Redesigning a nanobody against ribonuclease 3

A tryptophan on a helix, with leucines, phenylalanines and a second tryptophan nearby, marked the site on the target, the RNase III domain of ribonuclease 3 from Chloroflexus aurantiacus. The binder was a nanobody of 118 residues. All structures and binding effects described here were predicted by computation, not measured in a laboratory.

Target sequence: LAELERAIGITFRDRTLLQTAFMHRSLFNEQPHLLNHLTDNERLEFLGDSVLHFVTTTWLFETFPDQDEATLTNWRAALVSTKGLAECAAQFNLGQYAYLSRGEDNPGGRSRQKLLADLFEALVGAIYLDQG

Starting nanobody sequence: EVKLVESGGGLVQPGGSLRLSCAASGFIFFWALVGWYRQTPGKQRDLVADIFLDEPINYGDSVKGRFTISRDNTKNTVYLQMNSLKPEDTAVYYCAAKPFLFPFGDYWGQGTQVTVSS

Modelled complex:
């Protein structure tokens, strides 16, 4: 995970948040007892979705002052789409850090768009909680 | 670190064509506004063209219809096809990027000289 911190330029104050971002729910569906001391990343994903929409909106608003609202809305949708987020996640190799069930950890499983997009949103949620 | 490396500049006769390329790294290319600016000595950099999400957004008035911006996201490369070149197109052409997230900012290449003369 230190390699990832260098790649994104962020050093976590609470590395438990970073670690949690990569705890896919399939792990806990396979091994429910792990919930006694670990947490899946779905709440971080929920938070990160909102953070991404806000940050993307701000960036678009500032970068394209001459574009109308309909255009900005369409561009935001493309940036934060499952495909867009998966492409970002793939550039940081986020799939390699995921904790998955054996069923999910198959050839190509760590590269699935939905998984990668969810990991990126969870990572953004963790960054927000740790850094503000 | 963000890197932008231009190529394709040179000397060309009026009416000729050149294709500029800019190889990009160190940021998420898909999530960036990328484009080309040009500068003549003693003047500020002028926007030539930019592109976002594979859609050309702006062209400078003097280059509309003659220049075409495009990008190849698999090669992290932005192109400027310059046709019907005129002496007033002579300038240093700079690749520019404004990435969204990891990192934020405005970034510039080193520039490539384009000279249009007989």
């Amino acid at each position: 995970l230190a390699e990832l911190e260098r790649a994104i330029g962020i050093t976590f104050r609470d590395r438990t948040l970073l670690q949690t971002a990569f705890m896919h729910r399939s792990l806990f569906n396979e091994q429910p007892h792990l919930l006694n001391h670990l947490t899946d990343n779905e709440r971080l994903e929920f938070l990160g979705d909102s953070v991404l929409h806000f940050v993307t909106t701000t960036w678009l608003f500032e970068t394209f002052p001459d574009q109308d609202e309909a255009t900005l809305t369409n561009w935001r949708a493309a940036l934060v789409s499952t495909k867009g987020l998966a492409e970002c996640a793939a550039q940081f190799n986020l799939g390699q850090y995921a904790y998955l069930s054996r069923g999910e950890d198959n050839p190509g499983g760590r590269s699935r768009q939905k998984l990668l997009a969810d990991l990126f949103e969870a990572l953004v949620g963790a960054i927000y909680l740790d850094q503000g | 670190e963000v890197k932008l490396v231009e190529s394709g500049g040179g000397l060309v006769q009026p009416g000729g064509s050149l294709r500029l390329s800019c190889a990009a790294s160190g940021f998420i290319f898909f999530w960036a506004l990328v484009g080309w600016y040009r500068q003549t000595p003693g003047k500020q950099r002028d926007l030539v063209a930019d592109i976002f999400l594979d859609e050309p957004i702006n062209y400078g008035d003097s280059v509309k219809g003659r220049f075409t911006i495009s990008r190849d996201n698999t090669k992290n490369t932005v192109y400027l096809q310059m046709n019907s070149l005129k002496p007033e197109d002579t300038a240093v052409y700079y690749c520019a990027a404004k990435p969204f997230l990891f990192p934020f900012g405005d970034y510039w290449g080193q520039g490539t000289q384009v000279t249009v003369s007989s």

Residues were numbered sequentially along each chain, not by an antibody scheme. In the starting model, CDR1 lay against target Leu79, Cys88 and Phe92, CDR2 covered target Phe64 and Trp75, and CDR3 reached from target Trp59 to Ile127. Each variant was made from the parent sequence, meaning the best design at that point, and compared with it.

The F52L variant looked like an improvement in the predictions. In CDR2, phenylalanine had touched target Trp59, Leu60, Phe64, Trp75 and Leu79, whereas leucine kept only the aromatic partners. Nearby, binder Leu33 reached target Trp59, Leu53 reached target Ala78 and Glu55 reached target Trp75, although the backbone of binder Pro99 lost its hydrogen bond to Trp59. The smaller side chain may have let its neighbors settle closer. F52L entered the parent sequence.

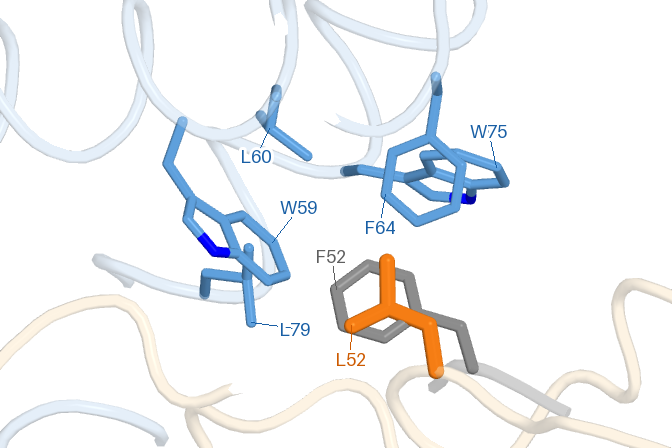
F52L, with the old side chain in gray, the new one in orange, and target Trp59, Leu60, Phe64, Trp75 and Leu79 in blue. Each close-up shows one of several predicted models, with close polar atoms joined by dashes; the text follows the consensus of the predictions, so the two can differ.

F100G was predicted to be about neutral for binding. The CDR3 phenylalanine had rested on target Thr56, Trp59 and Leu79, while glycine only grazed target Val55 and Trp59. Binder Trp31 moved its hydrogen bond from the target Leu79 backbone to Thr56, and binder Phe30 met target Cys88. Either the ring contributed little or these shifts made up for it. The change was not kept.

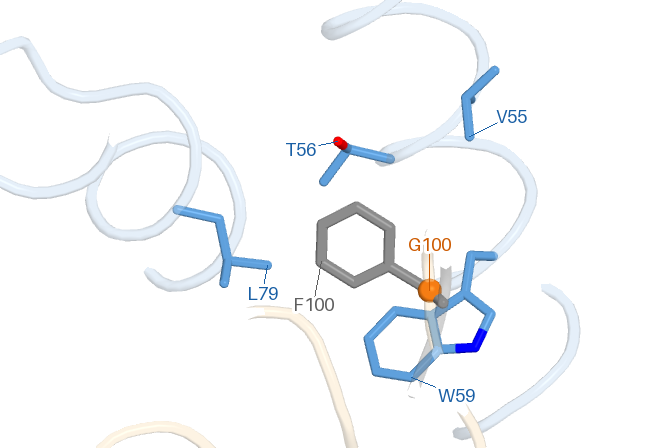
F100G beside target Val55, Thr56, Trp59 and Leu79.

The modelled complex with the P103R variant was less tightly bound than that with the parent sequence. The CDR3 proline had made no lasting contact, and arginine hydrogen-bonded to the backbone of target Gly9, in a loop. Despite some gains in CDR1, binder Leu53 came off target Trp75 and binder Phe104 came off target Trp59. Those losses may have outweighed the new bond, and the parent sequence stood.

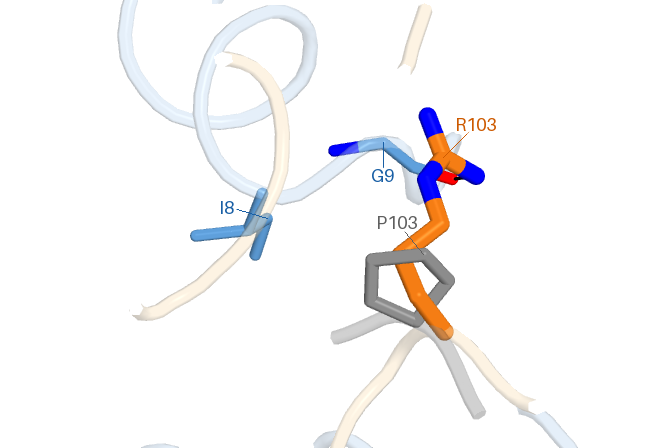
P103R near target Ile8 and Gly9.

With I28P+F100A+F104P, the binder was expected to bind slightly more tightly. In CDR1, Pro28 kept the isoleucine's contacts with target Cys88 and Phe92 but not Phe120. In CDR3, Ala100 retained only target Trp59, and Pro104 gave up the contact its phenylalanine had made with that ring. Elsewhere, framework Asn76 of the binder gained a hydrogen bond to target Gln91. No single change could be credited, but the two CDR3 rings appeared dispensable. All three changes were carried forward.

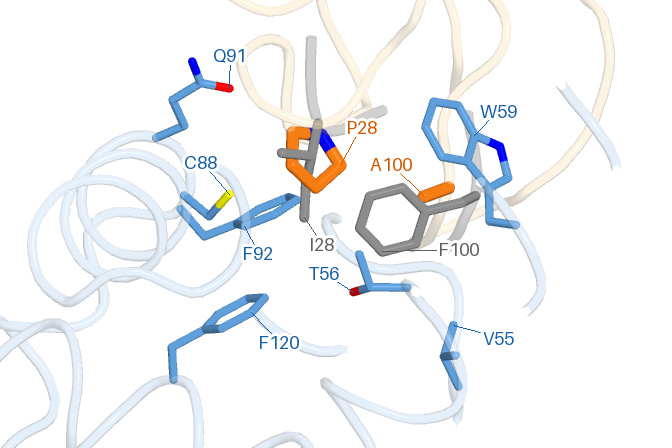
I28P and F100A among target residues including Thr56, Trp59, Cys88, Phe92 and Phe120.

The W31F variant was a stronger predicted binder than the parent sequence. The CDR1 tryptophan had sat among target Leu52, Leu79, Val80, Leu85, Cys88 and Phe120, with a hydrogen bond to the Leu79 backbone. Phenylalanine lost that bond and the Phe120 contact but kept the rest. Target Gln91 now hydrogen-bonded to the backbone of binder Phe27 instead of to binder Asn76. A smaller, wholly nonpolar ring probably suited this greasy patch better, and W31F was adopted.

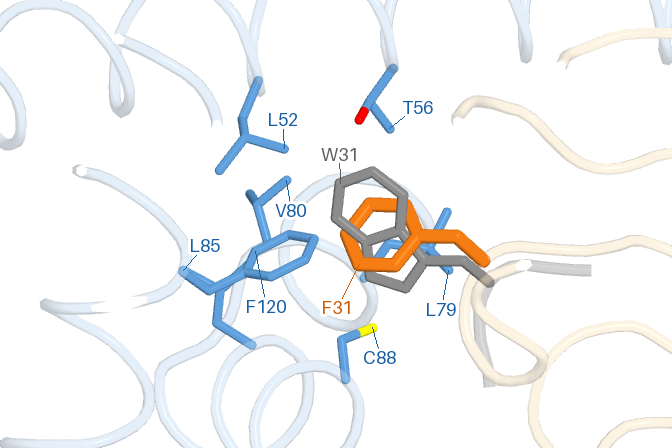
W31F with target Leu52, Thr56, Leu79, Val80, Leu85, Cys88 and Phe120.

The reversion L52F seemed to hurt predicted binding. The restored CDR2 ring regained target Leu60 and Leu79, but binder Leu53 left target Ala78 and binder Glu55 lost a hydrogen bond to target Trp75. As in the earlier comparison, phenylalanine touched more of the target itself, apparently at its neighbors' expense. Leucine stayed.

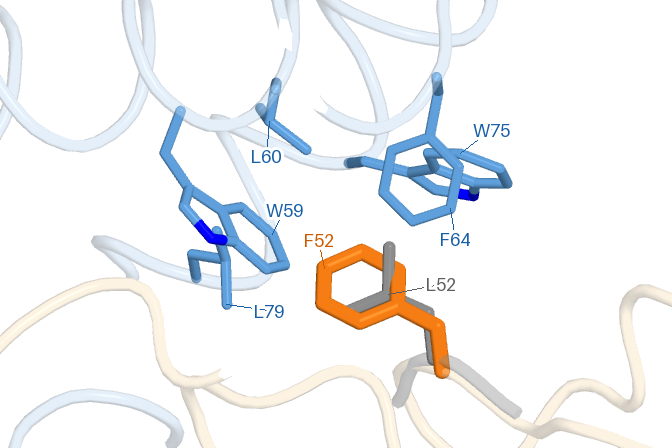
L52F against target Trp59, Leu60, Phe64, Trp75 and Leu79.

The I57F variant looked like a wash in the predictions. Isoleucine at this CDR2 position had touched target Trp75, and phenylalanine extended to target Phe64 and Gln67 as well. However, Trp75 lost both its contact with binder Leu53 and its hydrogen bond with binder Glu55, so gains and losses plausibly cancelled. The parent sequence kept Ile57.

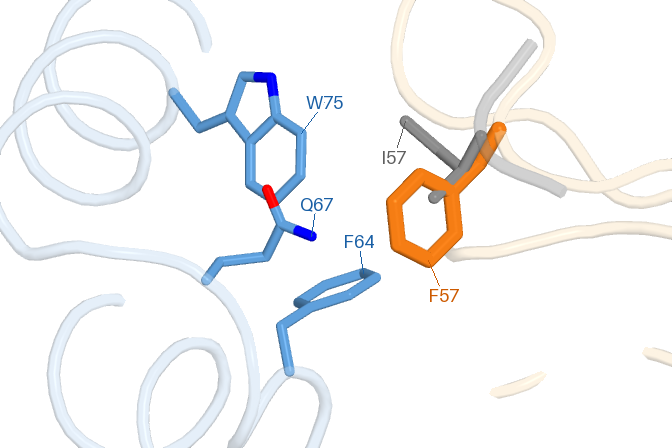
I57F next to target Phe64, Gln67 and Trp75.

F27Y was computed to be unfavorable for binding. The CDR1 phenylalanine had contributed through its backbone, which hydrogen-bonded to target Gln91. Tyrosine lay against target Phe92 instead. The backbone bond from binder Phe29 to Gln91 also disappeared, and binder Phe30 left target Glu87 and Cys88. One added hydroxyl seemed to have shifted the loop along this helix, and the change was dropped.

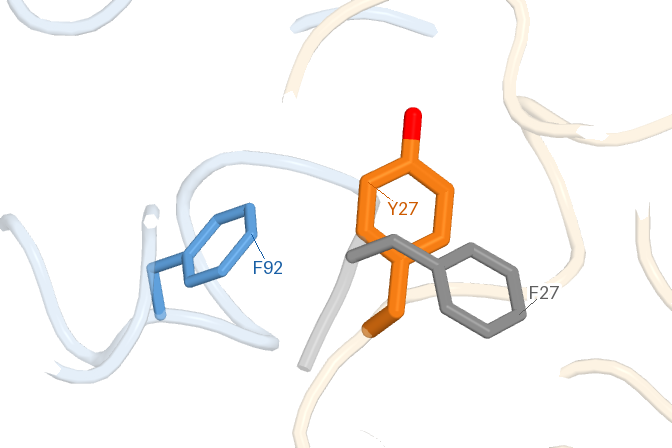
F27Y with target Phe92.

The modelled complex with the F30L variant held together slightly more tightly than that with the parent sequence. Leucine kept this CDR1 position's contacts with target Leu79, Gly84 and Cys88 and shed the one with Glu87. Removing a nonpolar ring from beside a carboxylate may have helped, though the contacts offered no firm explanation. F30L was carried forward.

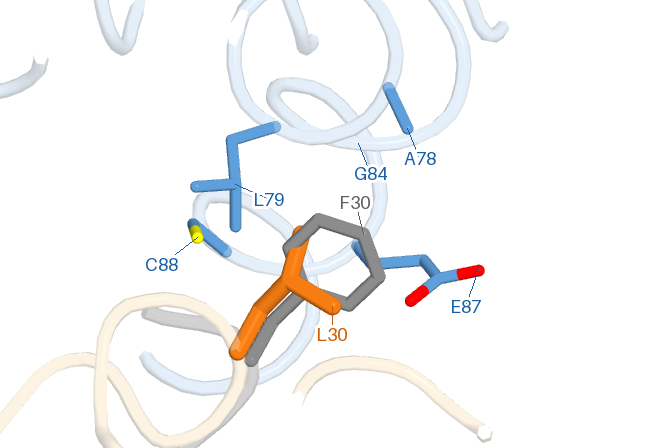
F30L alongside target Ala78, Leu79, Gly84, Glu87 and Cys88.

With G26W+L33M+A100L, the binder was expected to bind far less tightly. In CDR1, Gly26 had brushed target Ala7, while tryptophan found no stable partner. Met33 added target Thr63 to the leucine's Trp59 and Phe64, and Leu100 in CDR3 added target Thr56 to the alanine's Trp59. Binder Phe27 traded its backbone bond to target Gln91 for packing along that helix, and binder Leu30 lost target Leu79 and Gly84. This suggested a displaced CDR1, but the cause could not be pinned on one change. None was kept.

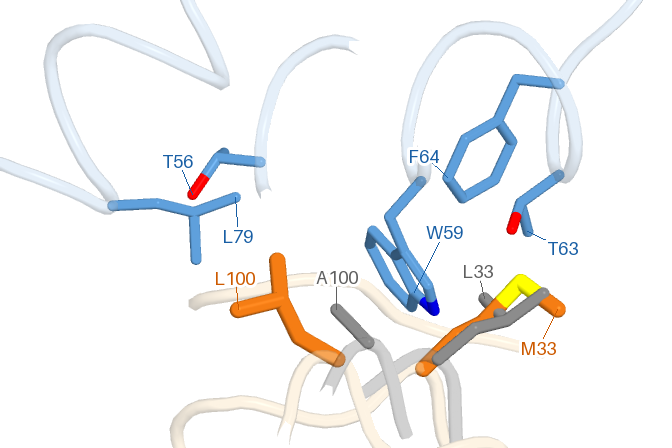
L33M and A100L with target Thr56, Trp59, Thr63, Phe64 and Leu79.

The N58K+P99A+P103R variant was a stronger predicted binder than the parent sequence. Position 58 in CDR2 had no lasting contact before or after, and position 99 in CDR3 only skimmed target Trp59 either way. Arg103, unlike the proline, hydrogen-bonded to the backbone of target Arg6 and Ala7, near a helix end where carbonyls can accept bonds from arginine. Binder Leu101 gained target Phe120, and binder Phe102 moved from target Ile10 and Val124 to Ile8. Since P103R alone had fared worse in an earlier parent, any benefit from it presumably depended on the surrounding sequence. All three changes were adopted.

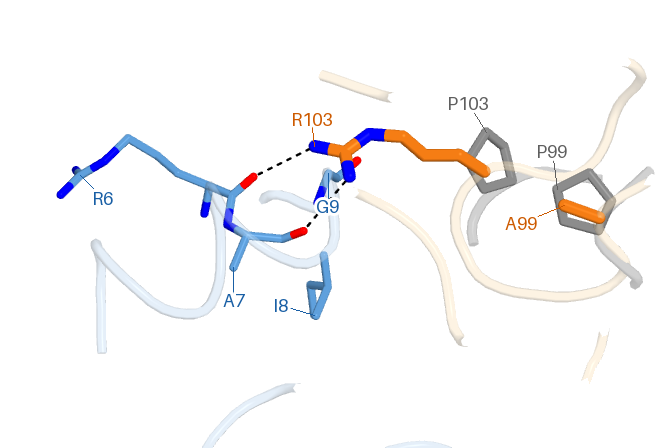
P103R and P99A with target Arg6, Ala7, Ile8 and Gly9.

P28L+L52I+A100G seemed to weaken predicted binding. Leu28 added target Cys88 and Phe120 to the proline's Phe92, Ile52 kept the same aromatic partners as leucine, and Gly100 nearly lost the alanine's contact with target Trp59. Elsewhere, binder Phe31 came away from target Val80 and Leu85, and binder Leu33 from Trp59. Those losses may have mattered most, though the changes were not tested separately. The parent sequence stood.

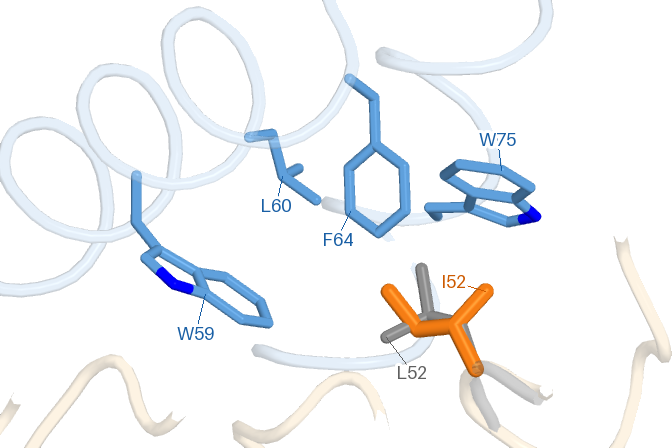
L52I beside target Trp59, Leu60, Phe64 and Trp75.

The E55H variant looked about level with the parent sequence in the predictions. The CDR2 glutamate had leaned on target Trp75 and hydrogen-bonded to it, whereas histidine scarcely reached it. Binder Asn73 gained a hydrogen bond to target Glu87, so the lost bond was perhaps minor or compensated. Glu55 was retained.

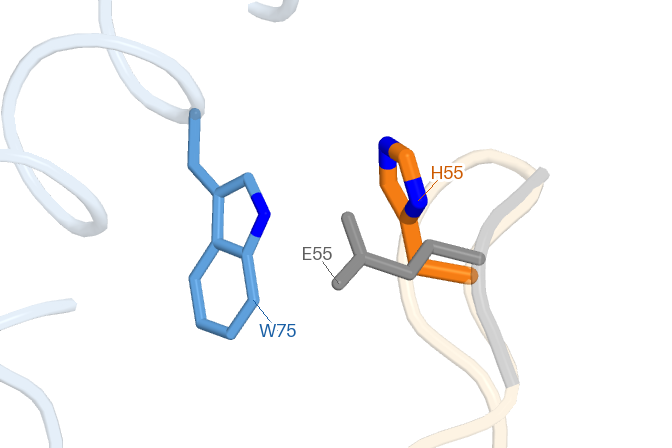
E55H with target Trp75.

A100Y was predicted to be unfavorable for binding. Where alanine had touched only target Trp59, tyrosine also covered target Val55 and Thr56 and hydrogen-bonded to the threonine. Although some contacts formed elsewhere, binder Phe31 lost target Thr56 and Val80, and binder Leu30 lost target Leu79. The large CDR3 side chain probably competed with CDR1 for the same surface. Alanine stayed.

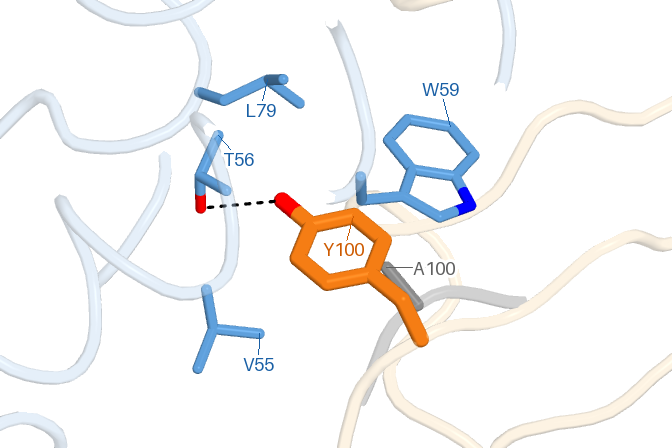
A100Y against target Val55, Thr56, Trp59 and Leu79.

The best design overall was the starting nanobody with I28P+F30L+W31F+F52L+N58K+P99A+F100A+P103R+F104P. It was predicted to bind far better than the start, and its interface was modelled with confidence.

Final sequence: EVKLVESGGGLVQPGGSLRLSCAASGFPFLFALVGWYRQTPGKQRDLVADILLDEPIKYGDSVKGRFTISRDNTKNTVYLQMNSLKPEDTAVYYCAAKAALFRPGDYWGQGTQVTVSS

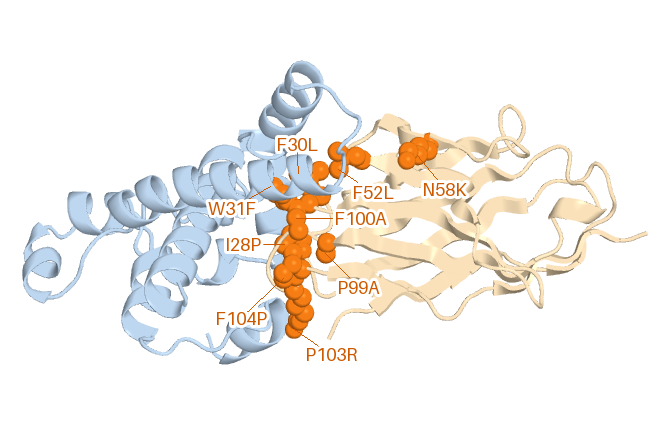
The whole final complex, with the target in pale blue, the binder in pale orange and the side chains that differ from the start as orange spheres.

Against this target, the predictions favored a mostly nonpolar surface of moderately sized side chains. The clearest single preferences were phenylalanine over tryptophan at binder position 31, facing target Leu79, Val80, Leu85 and Cys88, and leucine over phenylalanine at binder position 52, facing target Trp59, Phe64 and Trp75. Leucine was slightly preferred at position 30, and alanine sufficed at 100. Binder Leu33, Leu53, Ile57, Leu101 and Phe102 supplied further hydrophobic packing, although of these only Ile57 was varied alone.

The favored polar contacts mostly involved backbone: that of binder Phe27 and Phe29 with target Gln91, and that of target Arg6 and Ala7 with binder Arg103, which was accepted only alongside other changes. The predictions disfavored tyrosine at binder positions 27 and 100 and, more broadly, added bulk that won contacts for one residue while costing its neighbors theirs.